# A nanobody against acyl carrier protein

The target was an acyl carrier protein from Hymenobacteraceae.

Target sequence: MISSTTSAPKSIAQQVVRIISKRKAIKPARLRAGSSLSRELGFDTLDVVDIILELERSFHITIPDEVPLSTVGDFVNYVSSHTPELEHNRAA

Starting nanobody, numbered sequentially along the chain: QLQLVESGGGLVQAGGSLRLSCTASGSIGPSGWFRQGPGKEREFVAVIAGSDTIRYYVDSVKGRFTISRDNAKNTLYLQMNSLKSEDTAVYYCAAHGIDPPQETYWGKGTRVTVSS

Backbone model:
């Protein structure tokens, strides 16, 4: 259950879920890390591109087209790994 | 609400070229081309978005197909070069509307047949 309190700072996971929820009109409860974009949420390629654009704008990142994005968790993981500038020296 | 009309399909020899057009009845967001070959599921071909800065292609058409868009005319294009028999399919235009957002609208398709 996602917390109903709004006073605490949102994690990157919460922010990504809220963006997807707003853009796709999907209740946050349906947006779990394991939720399949195509099978469970009915996303087509246009839906994925729309979410990619919004995440790039919101987090000031680039999401290359070769990044595998099959689940909500894939979005969360990518954004979490690439949002701060200090991550330049991590091994791939 | 949003209507999409494809044109430009036809019969073409392998190695030839075709240009598909898709005219929308109103403004469109992310949009693209999909195709369905004989006995196959509909598959992604190409998508364009983000003021035409984001383009995705299925690997089998990279370097041969180019998606483009004229937003003033609400028209989407697919330039298809070096056509192969495997490109034979009904090609569908698809687009997101602007209001309401996130609905995907589909055209009725245009048939492309590539003969050897």

All structures and outcomes described here were computed rather than measured, with each design judged at its predicted interface.

## The face against the target's Thr45–Glu56 helix

Predicted binding after changing Pro30 to Gly in the nanobody's CDR1 was weaker than for the starting design, which served as the template. Pro30 had rested against the target's Asp50, whereas the variant could not be placed reliably. Glycine probably gave up that packing and loosened the loop.

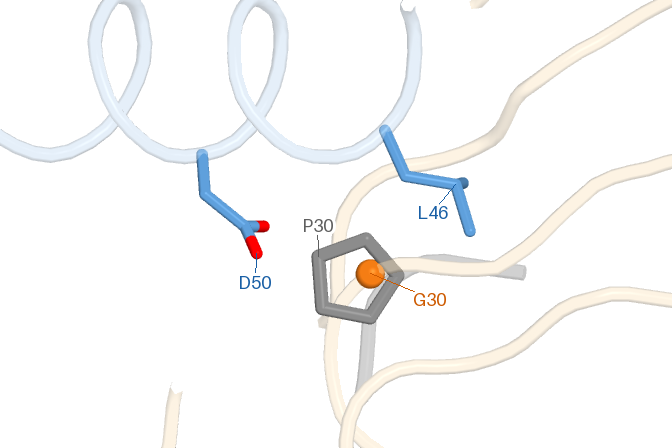
Pro30 to Gly, with the old side chain in gray, the new residue in orange, and target Leu46 and Asp50 in blue. Dashes in these pictures mark polar contacts in a single prediction; some don't hold up in repeat predictions, and the text doesn't count them.

As far as modelled binding went, Ile54 to Val together with His96 to Glu was detrimental. In the template, Ile54 of CDR2 lay against target Leu53, while His96 of CDR3 touched target Leu46, Asp47 and Asp50 and hydrogen-bonded to Asp47. No dependable pose emerged. A glutamate would plausibly be repelled by those aspartates, but the two changes were not separated.

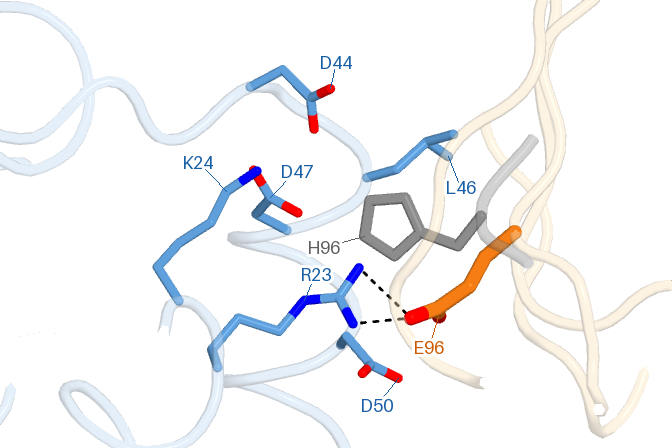
His96 to Glu, with target residues including Leu46, Asp47 and Asp50.

Val47 to Met sent predicted binding downward. Val47, on the strand leading into CDR2, had nestled against target Thr45, Leu46 and Val49. The variant's placement was uncertain, but methionine may have been too long for a space that suited valine.

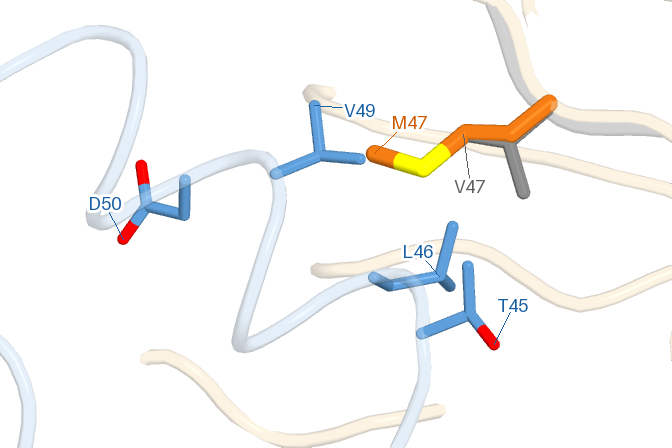
Val47 to Met, laid onto the template's pose beside target Thr45, Leu46, Val49 and Asp50.

Computed binding under Val47 to Asp plus Gly50 to Met was impaired. Val47 had occupied a largely nonpolar patch, and the binder's Gly50 had only grazed target Leu53. Burying a carboxylate at position 47 would be costly, although with paired changes and no trustworthy pose the cause stayed open.

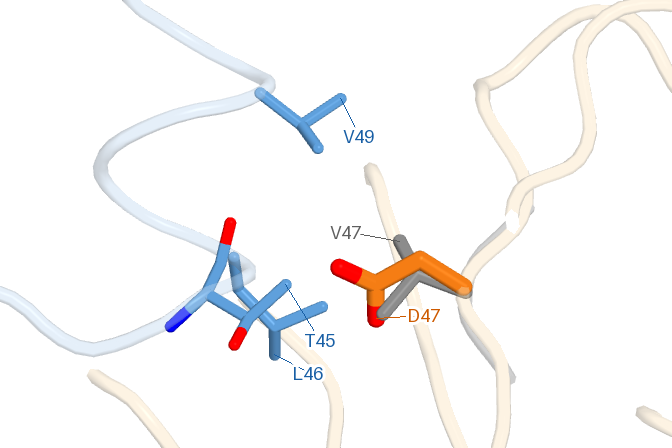
Val47 to Asp, laid onto the template's pose near target Thr45, Leu46 and Val49.

Binding after Val47 to His alone was predicted to be weaker. No clear arrangement replaced valine's fit against target Thr45, Leu46 and Val49. The imidazole ring was presumably too broad and polar for that patch.

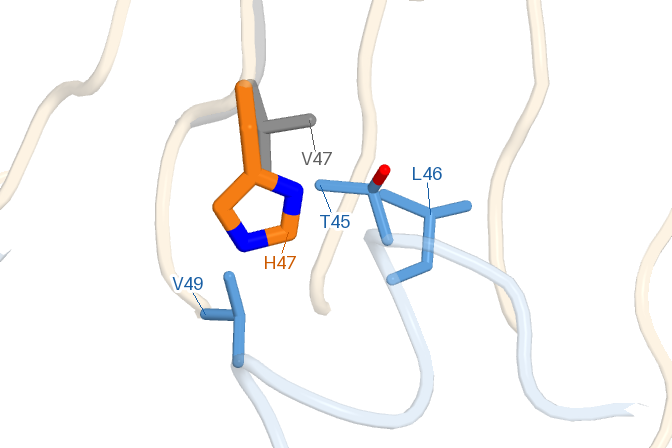
Val47 to His, superposed on the template's pose with target Thr45, Leu46 and Val49.

For predicted binding, combining Tyr56 to Arg with His96 to Phe was harmful. The binder's Tyr56 had leaned on target Val49 in the helix and Asp65 in a loop, and His96 had hydrogen-bonded to target Asp47. Phenylalanine cannot make that bond, and arginine lacks tyrosine's ring. Either loss could have mattered, and the variant's geometry was too uncertain to say more.

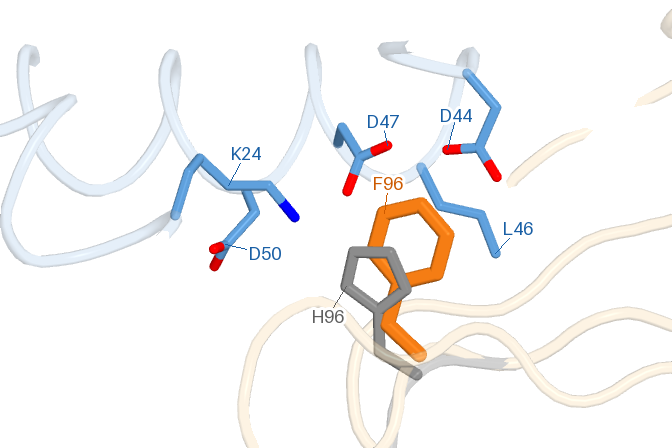
His96 to Phe, laid onto the template's pose among target Lys24, Asp44, Leu46, Asp47 and Asp50.

With Ser31 to Leu and Val47 to Ile, expected binding fell. The binder's Ser31 had just brushed target Leu46, a residue that Val47 also contacted. Both replacements added bulk and may have crowded the helix, but there was no reliable pose to confirm it, and isoleucine was not tested alone.

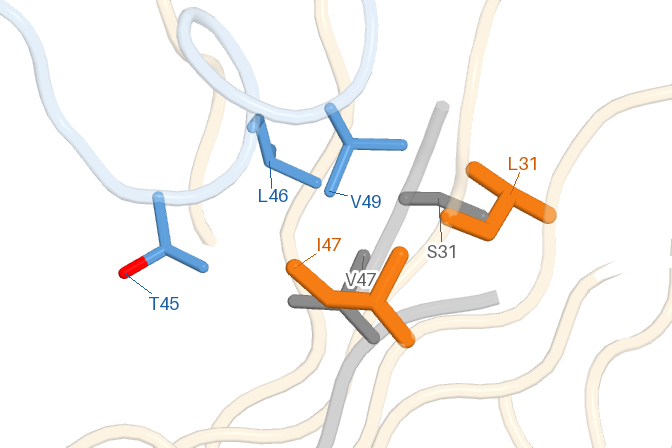
Val47 to Ile and Ser31 to Leu, with target Thr45, Leu46 and Val49.

## The CDR loops and their flanking strands

Modelled binding under Gln102 to Thr was preserved, and the template stayed as it was. Gln102, in CDR3, had made a backbone hydrogen bond with target Lys24. The glutamine side chain may have contributed little, though the variant's contacts could not be established.

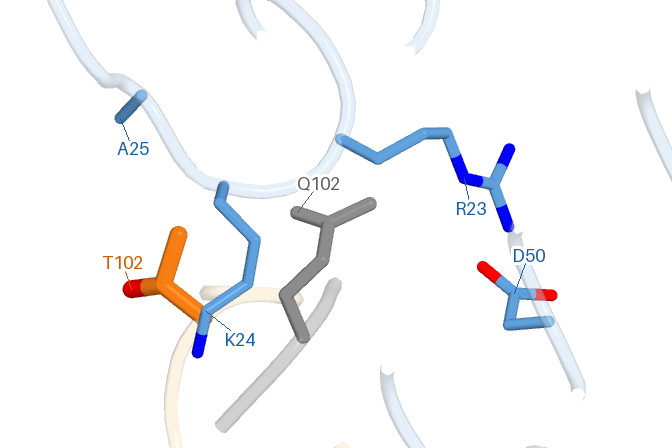
Gln102 to Thr, with target Arg23, Lys24, Ala25 and Asp50.

Predicted binding after Val47 to Ser with Ala49 to Glu was weaker. The binder's Ala49 had lightly touched target Val49 and Leu53, next to the patch covered by Val47. The variant found no convincing pose. Serine offers less nonpolar surface, and glutamate would bring a charge toward hydrophobic residues, so either could have been responsible.

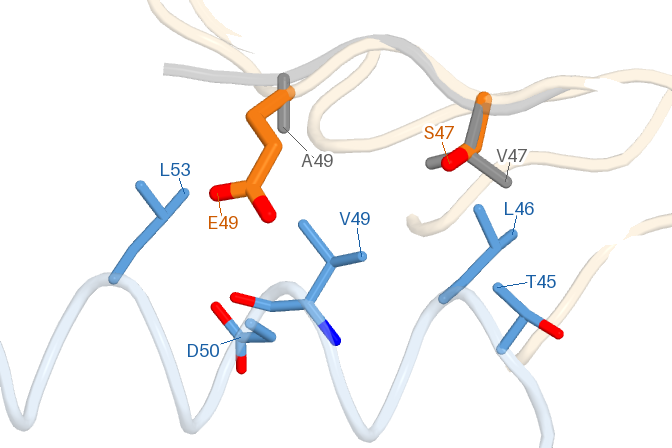
Ala49 to Glu and Val47 to Ser, laid onto the template's pose along target Thr45, Leu46, Val49, Asp50 and Leu53.

As far as computed binding went, Pro30 to Val was highly beneficial. Where proline had met only target Asp50, valine kept that contact and also reached Leu46 and Val49. Its branched, nonpolar side chain apparently covered more of the helix's hydrophobic face, which also fitted the loss seen with glycine. This variant became the template.

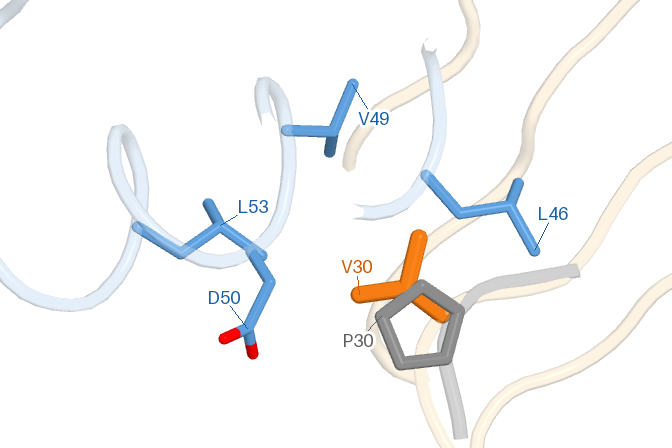
Pro30 to Val, with target Leu46, Val49, Asp50 and Leu53.

On the Val30 template, Pro101 to Asp drove predicted binding sharply downward. This CDR3 proline had sat against Ala25 in a target loop, whereas aspartate found no lasting partner. The binder's His96 also lost its packing with target Asp50, and Gln102 lost a main-chain hydrogen bond that it made to target Arg23 in this template. The proline may therefore have held CDR3 in shape for its neighbours.

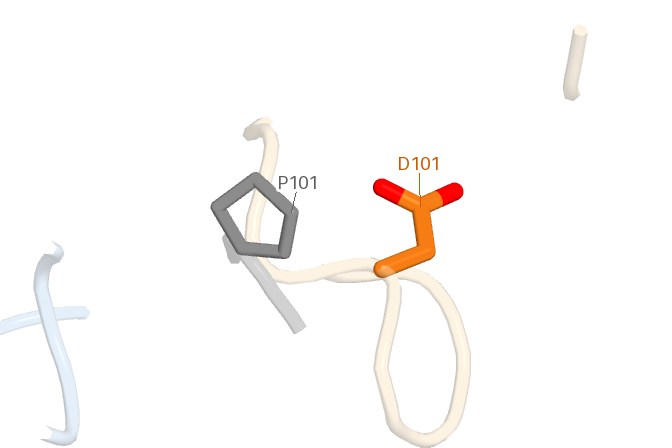
Pro101 to Asp, with the old binder laid onto the new pose and no target residue near enough to be drawn.

Expected binding under Ser31 to Tyr was severely impaired. Serine had only skimmed target Leu46, but tyrosine made no consistent contact at all, and the adjacent Val30 lost its hold on target Val49. The large ring probably disturbed the seating of CDR1.

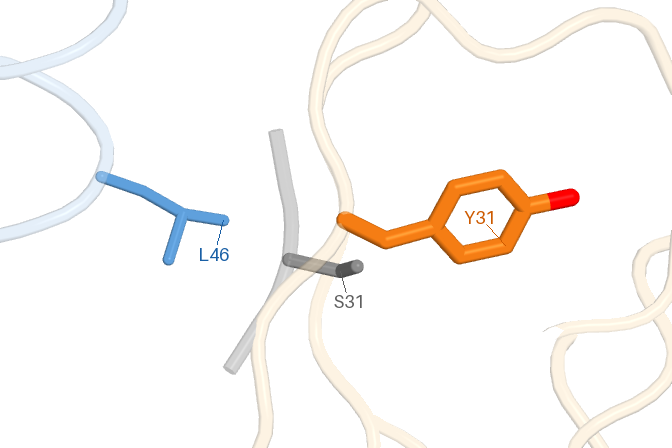
Ser31 to Tyr, with target Leu46.

Binding after Gly32 to Ile together with Ile54 to Tyr was predicted to be much weaker. The binder's Gly32 had been in marginal contact with target Leu46, and Ile54 had rested on target Leu53. The variant could not be positioned with confidence. Isoleucine may have lacked room at position 32, or tyrosine may have fitted poorly at 54.

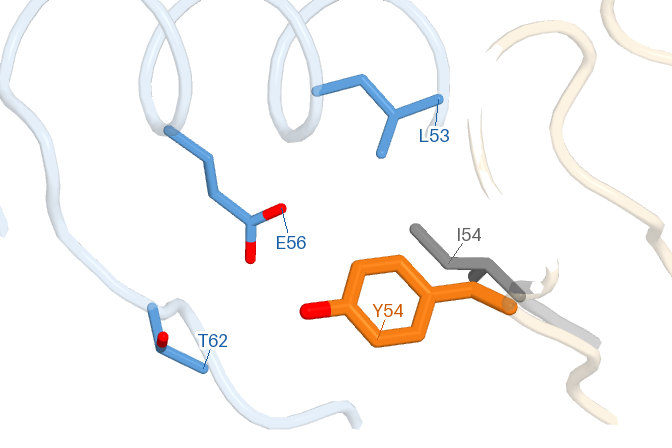
Ile54 to Tyr, laid onto the template's pose near target Leu53, Glu56 and Thr62.

## Around the target's charged residues

For modelled binding, Ile54 to Arg with Gln102 to Ile was beneficial. Position 54 traded its packing on target Leu53 for a salt bridge with Glu56, a turn farther along the helix. Ile102 kept glutamine's packing and main-chain hydrogen bond with target Arg23 but lost the bond to Lys24. The new charge pair seemed a plausible source of the gain, although neither change was tested alone. Both joined Val30 in the template.

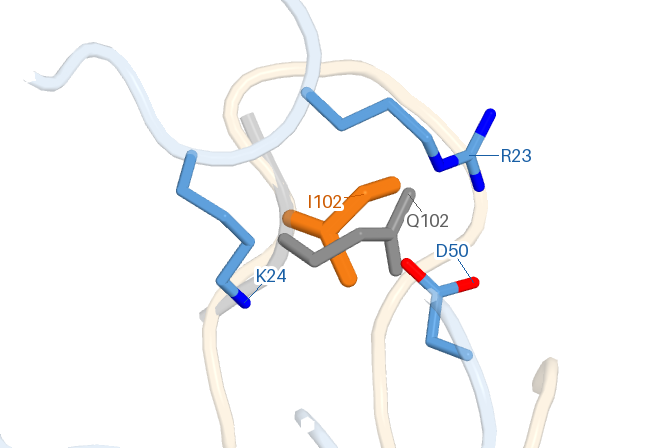
Gln102 to Ile, with target Arg23, Lys24 and Asp50.

His96 to Lys moved predicted binding downward. Lysine still lay against target Leu46 and Asp50, and it replaced histidine's hydrogen bond and packing at Asp47 with a salt bridge. It also put a positive charge close to target Lys24. That repulsion, or the loss of the ring's fit, may have outweighed the bridge.

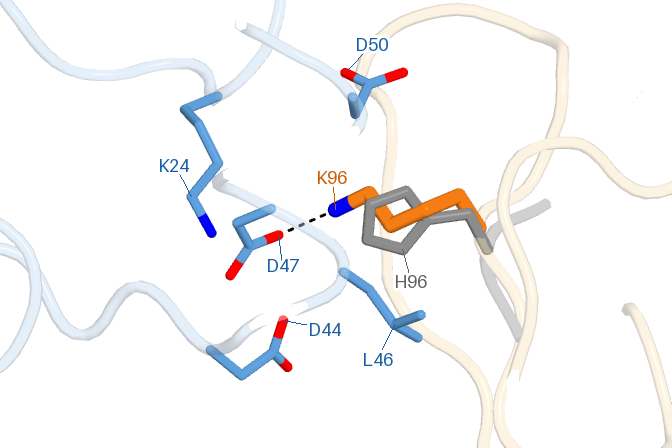
His96 to Lys, with target Lys24, Asp44, Leu46, Asp47 and Asp50.

Computed binding under Gly50 to Trp was essentially preserved. The CDR2 glycine had no stable contact in this template, while tryptophan lay against target Leu53. The contacts did not explain why this extra packing brought no gain, and the change was not kept.

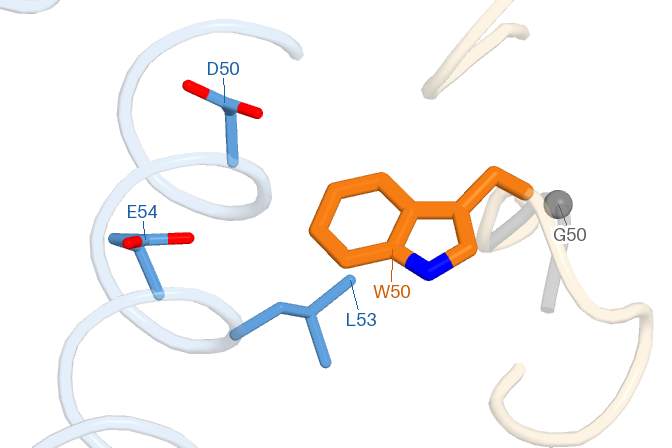
Gly50 to Trp, with target Asp50, Leu53 and Glu54.

Predicted binding after Ile102 to Tyr was about the same. Tyrosine still packed against target Arg23, but the main-chain bond to that residue gave way to a backbone hydrogen bond with Lys24. The binder's Pro101 also gained a backbone hydrogen bond with target Lys24 while leaving Ala25. These exchanges seem to have cancelled out, and the template retained Ile102.

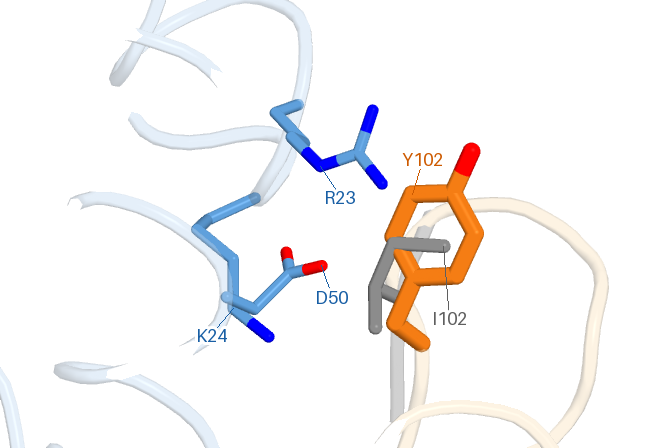
Ile102 to Tyr, with target Arg23, Lys24 and Asp50.

## The interface as a whole

The best design carried Pro30 to Val, Ile54 to Arg and Gln102 to Ile. It was predicted to bind far better than the starting nanobody, with moderate confidence in the modelled interface.

Its sequence: QLQLVESGGGLVQAGGSLRLSCTASGSIGVSGWFRQGPGKEREFVAVIAGSDTRRYYVDSVKGRFTISRDNAKNTLYLQMNSLKSEDTAVYYCAAHGIDPPIETYWGKGTRVTVSS

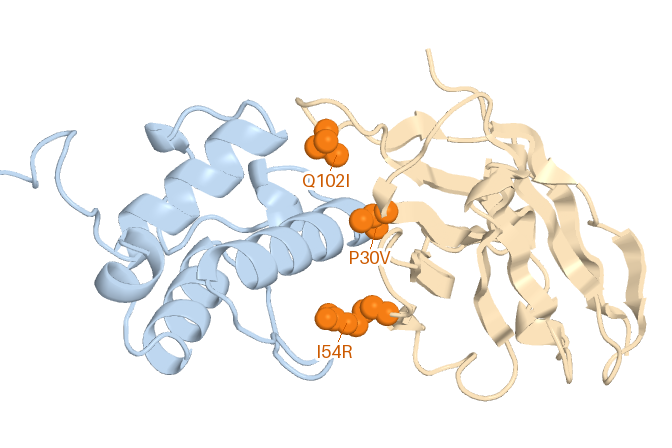
The final complex, with the target in pale blue, the binder in pale orange, and side chains that differ from the start as orange spheres.

The predictions favored close nonpolar coverage of the target's helical face at Thr45, Leu46, Val49 and Leu53. The binder supplied it through compact Val30, Val47 and Ala49 and aromatic Phe34, Phe44 and Tyr56, although the two phenylalanines were never varied. Valine at position 30 was the only change shown to help on its own. Every variant that replaced Val47 fared worse, including the single changes to methionine and histidine.

Around that face, the models favored well-placed polar partners for the target's acids: binder His96 for Asp47, Arg54 for Glu56, and the unvaried Thr104 for Asp44. The support for Arg54 came only in combination with Ile102. In CDR3, Pro101 appeared important against target Ala25, while position 102 tolerated quite different side chains.

The predictions argued against glycine at binder position 30, a large ring at 31, aspartate at 101, and lysine at 96, where target Lys24 lay close by. Paired changes also cast doubt on bulk at binder position 32 and on acids at 47, 49 and 96. Overall, they favored compact hydrophobic side chains against the helix, with charged ones placed where they met an opposite charge without approaching a like one.